User: An exposed glutamate juts from a short helix of the Asticcacaulis HIT domain-containing protein, facing this antibody Fv.

Target: MSDFIVDPRIEASSIRLGDLRLCELRLQNDARFPWLVLLPKRAGLIELTDVLSEDDAALWADIRAAEKLARLAAAHLGFPVTKINIANLGNIVAQLHIHIIARNDRDPAWPGPVWGFGQAEPFAPERIDALVQTLKTNF

Starting Fv: VH: QVQLQESGPGLVKPSQTLSLTCSFSGFSSSLYSVVIGWIRQPSGKGLEWLAHIIFYGKSYYNPSLKSRLTISKDTSKNQVSLKITSVTAADTAVYFCAHAGPEYLNFDYWGQGTLVTVSS VL: DIQMTQSTSSLSASVGDRVTITCRASQSIRNFLNWYQQKPGKAVKLLIYYTNKLQSGVPSRFSGSGSGTDYTLTISSLQQEDFATYFCQQTNSIPYTFGQGTKLEIK

This is the structural model for those sequences.
Amino acid sequence: MSDFIVDPRIEASSIRLGDLRLCELRLQNDARFPWLVLLPKRAGLIELTDVLSEDDAALWADIRAAEKLARLAAAHLGFPVTKINIANLGNIVAQLHIHIIARNDRDPAWPGPVWGFGQAEPFAPERIDALVQTLKTNF
Amino acid sequence: QVQLQESGPGLVKPSQTLSLTCSFSGFSSSLYSVVIGWIRQPSGKGLEWLAHIIFYGKSYYNPSLKSRLTISKDTSKNQVSLKITSVTAADTAVYFCAHAGPEYLNFDYWGQGTLVTVSS
Amino acid sequence: DIQMTQSTSSLSASVGDRVTITCRASQSIRNFLNWYQQKPGKAVKLLIYYTNKLQSGVPSRFSGSGSGTDYTLTISSLQQEDFATYFCQQTNSIPYTFGQGTKLEIK
């Protein structure tokens, strides 16, 4: 049985928050958007549809939990929420990961997607610590 | 302006442990995404990636050398260190530290390198 | 491990020439391919990352292309300062392997 290992590029670009039912939850290190990432903790998953049917309920519960946490992150950051974007891409990092992103009609990429838009703005150290602590205490 | 500089012993005897330090500065944002790697080059030969560390995260090693390598950090000094145990003449090389961008693991800033010779 | 092969170890060219350096991977690397320039006594310099993205400060005469297993670095009009050794590197999977280098020499 191979172990679940997070891709080095996801490790480098995000901060681990903890585990939900099926998924590891991470905060994308990009202060432009309240942006969470779910990784189902199963080895070898590439496509969203590679998730086995017995894991579907846990996956959807985690998606719902991640949306609530993305809205909490948005509130912490003073970011109004008009919409939540939920997507799986994988064109750069093939390992299955699901984005949960809070958006508003004044965010810098609106109405376009965040992928390929500008460059990530890593959080300032004092801001990242406060946000991570807030999210971890509200699992 | 990002800067990296290697320091090392110059000469190491076979079977001993080689210790290297990379000092870095010039990053204007959070260090959570800083990736520092070690690459070596034997004289007149190609480059070999050895290891990298996410400064506030995990370490990754070349599997062929993993049992002999340890990469570590000192957050108070903005330093990353590499140790190679049980060295042989095959470990004689110029050792570079380099920063990598997190999304593509592209080594965009390199130190000048430090020569280490393993000789009895 | 993914082997990276630069079939030409040394290449002679003149100022003004168009130069192409090739790099072949032993399996698909999904465009995670970087190009570096090395000169004696100088820090290694990143030129191109993710196949075709130009590093900041690198002249536009440098370009990259390729996909799957086959990648190229092109210098459209060679300048005196471009005589150096060029390495490709894959970062698709650990270990992040380099090609053996192509030395570009003045003719």

How should I read the variants?

Advisor: All structures and outcomes come from computation, with nothing measured experimentally. Numbering is sequential along each chain. Antibody residues are marked heavy-chain or light-chain; others, like that glutamate, Glu11, are the target's. Each variant is compared with the parent sequence, the best design so far.

User: Does heavy-chain Lys58Asn + light-chain Tyr96Leu do anything to binding at all?

Advisor: Yes, it greatly weakens predicted binding. In the parent sequence, the lysine forms a salt bridge with Glu11, while the tyrosine only grazes Pro8. The variant cannot be placed reliably, and neither change can be blamed alone.

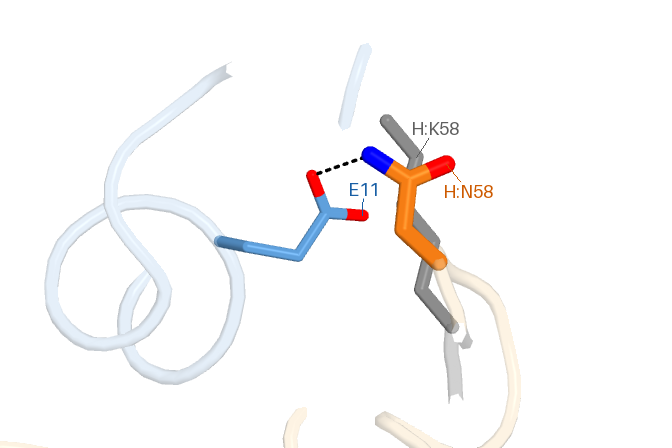
Heavy-chain Lys58Asn beside Glu11, with the old side chain gray, the new one orange and target residues blue. Each close-up shows one of several predicted models, with close polar atoms joined by dashes; only those that persist from model to model count as bonds in the text.

User: What is the impact of heavy-chain Ile54Leu on binding strength?

Advisor: Predicted strength decreases. This CDR-H2 isoleucine rests against Glu11 and Ala12. Leucine branches farther from the backbone and may fit the helix poorly, though there is no dependable model to confirm that.

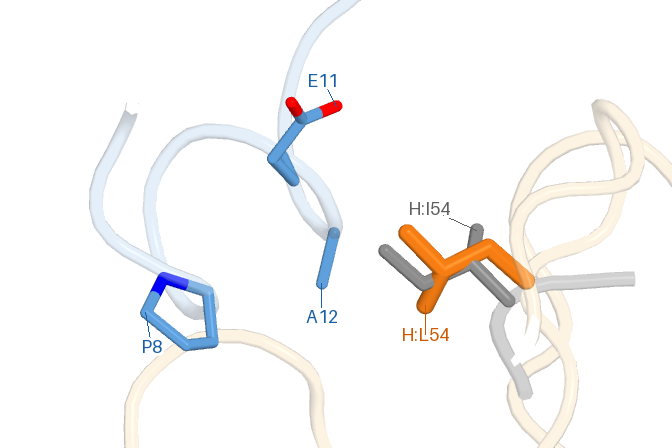
Heavy-chain Ile54Leu with target Pro8, Glu11 and Ala12.

User: Is heavy-chain Ser29Leu tolerated without loss of affinity?

Advisor: No, computed affinity falls sharply. The small CDR-H1 serine sits against Pro122, and with leucine no convincing complex emerges. A branched, greasy side chain may be awkward beside this target loop.

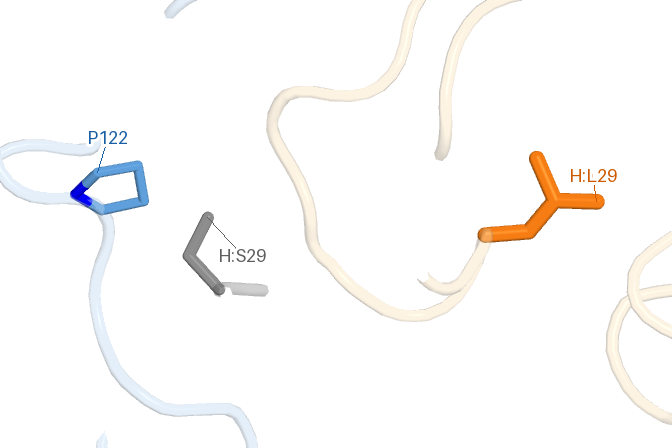
Heavy-chain Ser29Leu laid onto the earlier design's pose, beside target Pro122.

User: What is the expected affinity change for heavy-chain Ser29Lys?

Advisor: A predicted increase, so this variant becomes the parent sequence. Lysine lies against Pro122 just as serine does, which leaves the gain unexplained. It does suggest that leucine's problem is shape or polarity more than size.

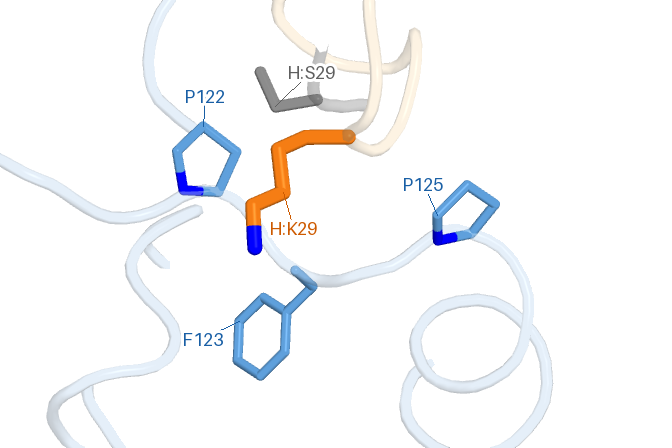
Heavy-chain Ser29Lys with target Pro122, Phe123 and Pro125.

User: Should heavy-chain Tyr104Ile be considered a gain-of-binding variant?

Advisor: No, it loses much of its modelled binding. The CDR-H3 tyrosine covers Ile92, and the variant has no trustworthy placement. Isoleucine is hydrophobic but probably lacks the ring's reach and broad face.

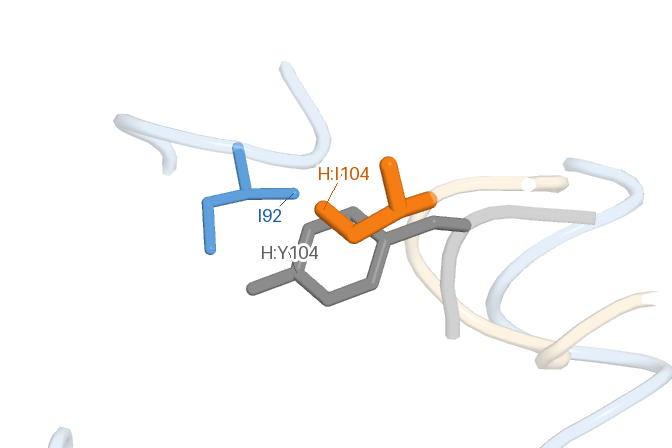
Heavy-chain Tyr104Ile beside target Ile92.

User: Does light-chain Phe32Leu do anything to binding?

Advisor: Yes, it is predicted to weaken it severely. This CDR-L1 phenylalanine touches both Arg9 and Ile92, spanning helix and loop. The leucine variant docks uncertainly, perhaps because a smaller, nonaromatic group cannot serve both partners.

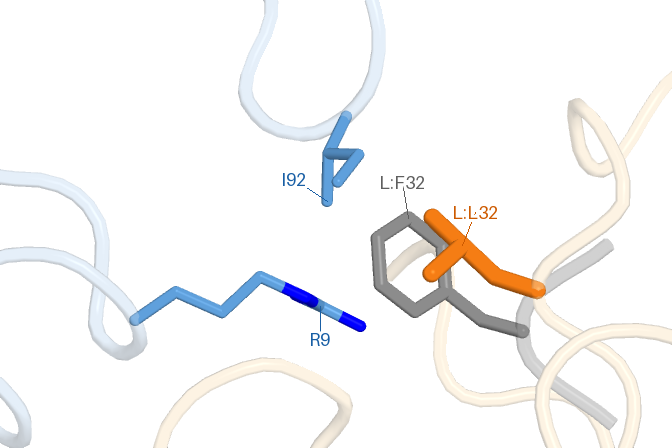
Light-chain Phe32Leu with target Arg9 and Ile92.

User: Identify the impact of heavy-chain Glu103Asp on binding strength.

Advisor: Computed strength is essentially unaffected, and the parent sequence stays. The CDR-H3 glutamate only brushes Arg9 and Ile92; aspartate brushes Arg9 and Ser13. Shortening a marginal side chain while keeping its charge apparently costs little.

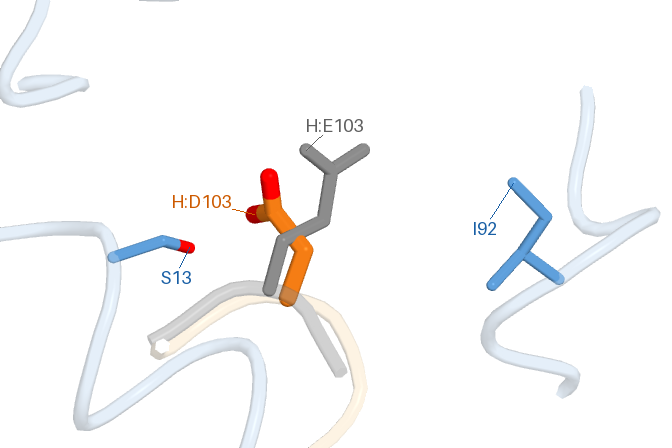
Heavy-chain Glu103Asp with target Ser13 and Ile92.

User: Is light-chain Arg30Ser tolerated?

Advisor: Yes, with predicted affinity about unchanged, though it is not carried forward. The CDR-L1 arginine hydrogen-bonds to the Ile92 backbone but sits near the similarly positive Arg9. Serine makes no lasting contact, so losing the bond and relieving the repulsion may cancel out.

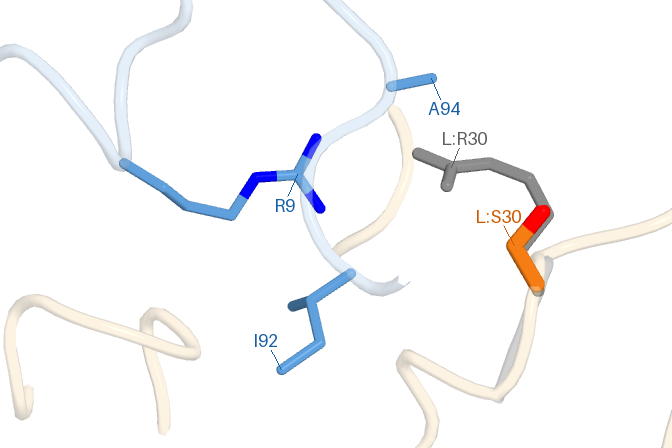
Light-chain Arg30Ser with target Arg9, Ile92 and Ala94.

User: What should happen to affinity with heavy-chain Lys58Gln + heavy-chain Pro102Glu?

Advisor: A decrease is expected. Glutamine trades the Glu11 salt bridge for hydrogen bonds, while the CDR-H3 glutamate keeps proline's contacts with Ala12 and Ser13. Elsewhere, contacts appear at Val6 and Pro8, but hydrogen bonds to the backbones of Ala12, Ile92 and Phe123 disappear. These losses may outweigh the gains, and either change could be responsible.

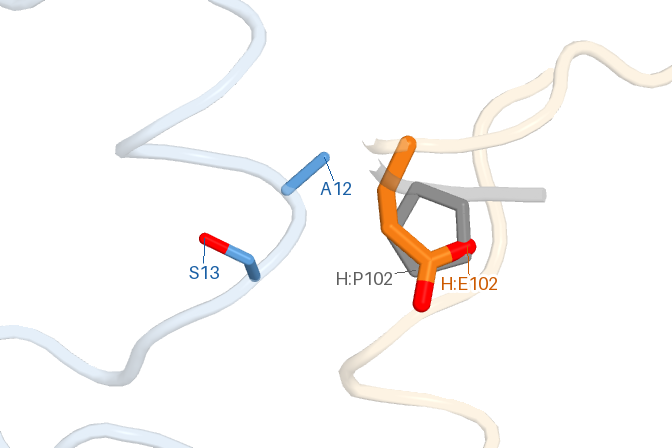
Heavy-chain Pro102Glu with target Ala12 and Ser13.

User: Does light-chain Asn92Trp count as a gain-of-binding variant?

Advisor: No, modelled binding drops steeply. The CDR-L3 asparagine scarcely reaches Arg9, and with tryptophan the Fv finds no well-defined position. The bulky rings may crowd this part of the interface.

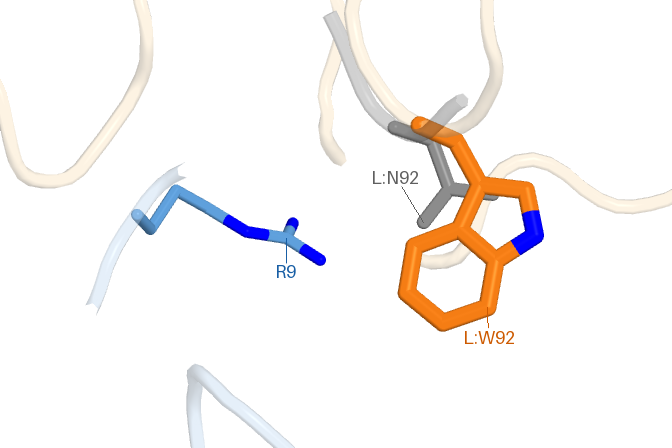
Light-chain Asn92Trp beside target Arg9.

User: Does heavy-chain Ile54Val + light-chain Asn92Gln affect binding at all?

Advisor: Yes, it strengthens predicted binding, and both changes enter the parent sequence. Valine keeps isoleucine's early branching and its contacts with Glu11 and Ala12. The glutamine makes a backbone hydrogen bond with Arg9, which asparagine only skims.

Nearby, heavy-chain Tyr60 gains contacts with Val6 and Glu11, and heavy-chain Lys58 swaps its Glu11 salt bridge for a backbone hydrogen bond. Heavy-chain Ser33 loses its bond to Ala12, while light-chain Arg30 no longer brings its charge close to Arg9. The benefit may come from this wider resettling, and cannot be assigned to either change alone.

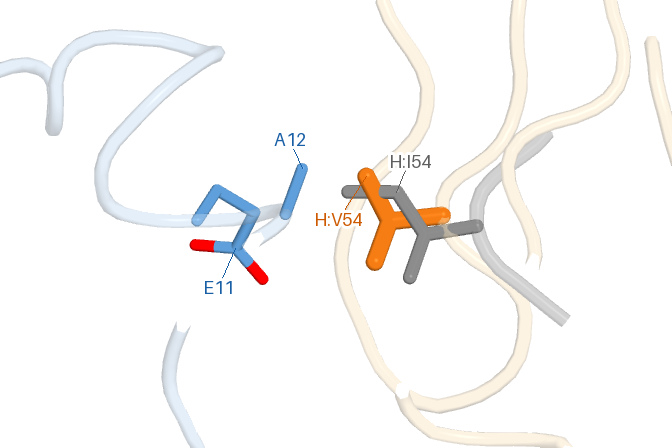
Heavy-chain Ile54Val with target Glu11 and Ala12.

User: How does heavy-chain Tyr56His affect binding strength?

Advisor: Computed strength increases, making this the parent sequence. The CDR-H2 tyrosine has no consistent target contact. Histidine hydrogen-bonds to Glu11 and to the backbones of Glu11 and Ser14, and nestles against Glu11 and Ile15. Its compact ring, able to donate and accept hydrogen bonds, seems suited to the junction of helix and strand.

Neighbours adjust too: heavy-chain Phe55 meets Ala12 and Ser14, heavy-chain Tyr32 trades Ile15 for Pro125, and heavy-chain Val54 leaves Glu11.

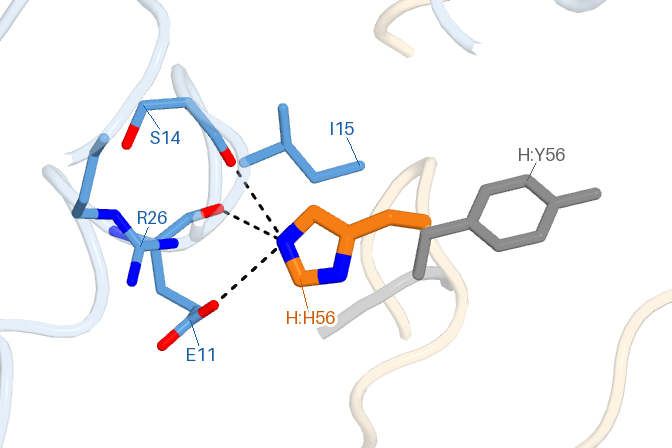
Heavy-chain Tyr56His with target Glu11, Ser14, Ile15 and Arg26.

User: Is heavy-chain His56Phe tolerated without loss of affinity?

Advisor: No, predicted affinity declines. Phenylalanine keeps none of histidine's hold on Glu11, Ser14 or Ile15, and heavy-chain Phe55 loses Ala12. Together with tyrosine's lack of contact, this suggests that the ring nitrogens matter more than aromaticity.

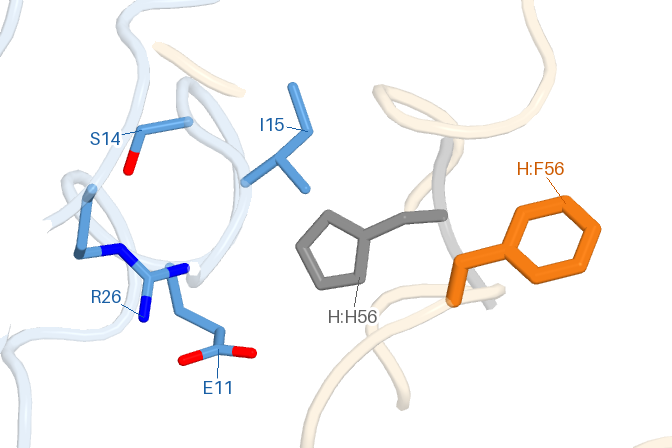
Heavy-chain His56Phe with target Glu11, Ser14, Ile15 and Arg26.

User: What affinity change is expected for heavy-chain His56Asn + heavy-chain Lys58Asn?

Advisor: A large predicted decrease. The asparagine replacing histidine hardly reaches Glu11 and loses the hydrogen-bond network. The other asparagine hydrogen-bonds to Glu11 but gives up lysine's salt bridge, which is present again in the current parent sequence. Both losses plausibly matter, though their shares are unknown.

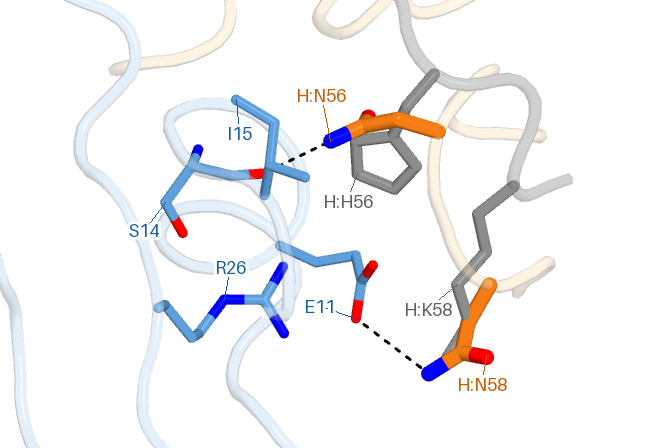
Heavy-chain His56Asn + heavy-chain Lys58Asn with target Glu11, Ser14, Ile15 and Arg26.

User: Which design is best overall?

Advisor: The one carrying heavy-chain Ser29Lys + heavy-chain Ile54Val + heavy-chain Tyr56His + light-chain Asn92Gln. It is predicted to bind far better than the starting Fv, with a confidently modelled interface.

Its sequence: VH: QVQLQESGPGLVKPSQTLSLTCSFSGFSKSLYSVVIGWIRQPSGKGLEWLAHIVFHGKSYYNPSLKSRLTISKDTSKNQVSLKITSVTAADTAVYFCAHAGPEYLNFDYWGQGTLVTVSS VL: DIQMTQSTSSLSASVGDRVTITCRASQSIRNFLNWYQQKPGKAVKLLIYYTNKLQSGVPSRFSGSGSGTDYTLTISSLQQEDFATYFCQQTQSIPYTFGQGTKLEIK

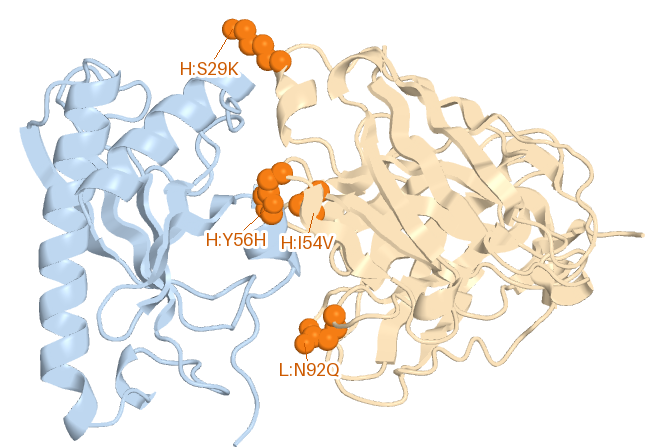
The whole final complex, with the target pale blue, the binder pale orange and side chains differing from the start as orange spheres.

User: What does this target want from a binder?

Advisor: The predictions favor surrounding Glu11 with hydrogen-bonding heavy-chain His56, positive heavy-chain Lys58 and aromatic heavy-chain Tyr60. Compact heavy-chain Val54 and heavy-chain Pro102 suit the helix at Ala12, while heavy-chain Leu105 covers Pro8 and Arg9. Ile92 appears to want rings, supplied by heavy-chain Tyr104 and light-chain Phe32. Heavy-chain Tyr32 and heavy-chain Phe55 add aromatic packing around Pro125 and Ile128. Flexible, polar heavy-chain Lys29 and light-chain Gln92 belong to the favored design, although neither is among its main contacts.

The predictions argue against leucine at heavy-chain positions 29 and 54, tryptophan at light-chain position 92, tyrosine or phenylalanine at heavy-chain position 56, and aliphatic replacements for the rings on Ile92. They also lean against removing the charge of heavy-chain Lys58, though that evidence comes only from paired changes.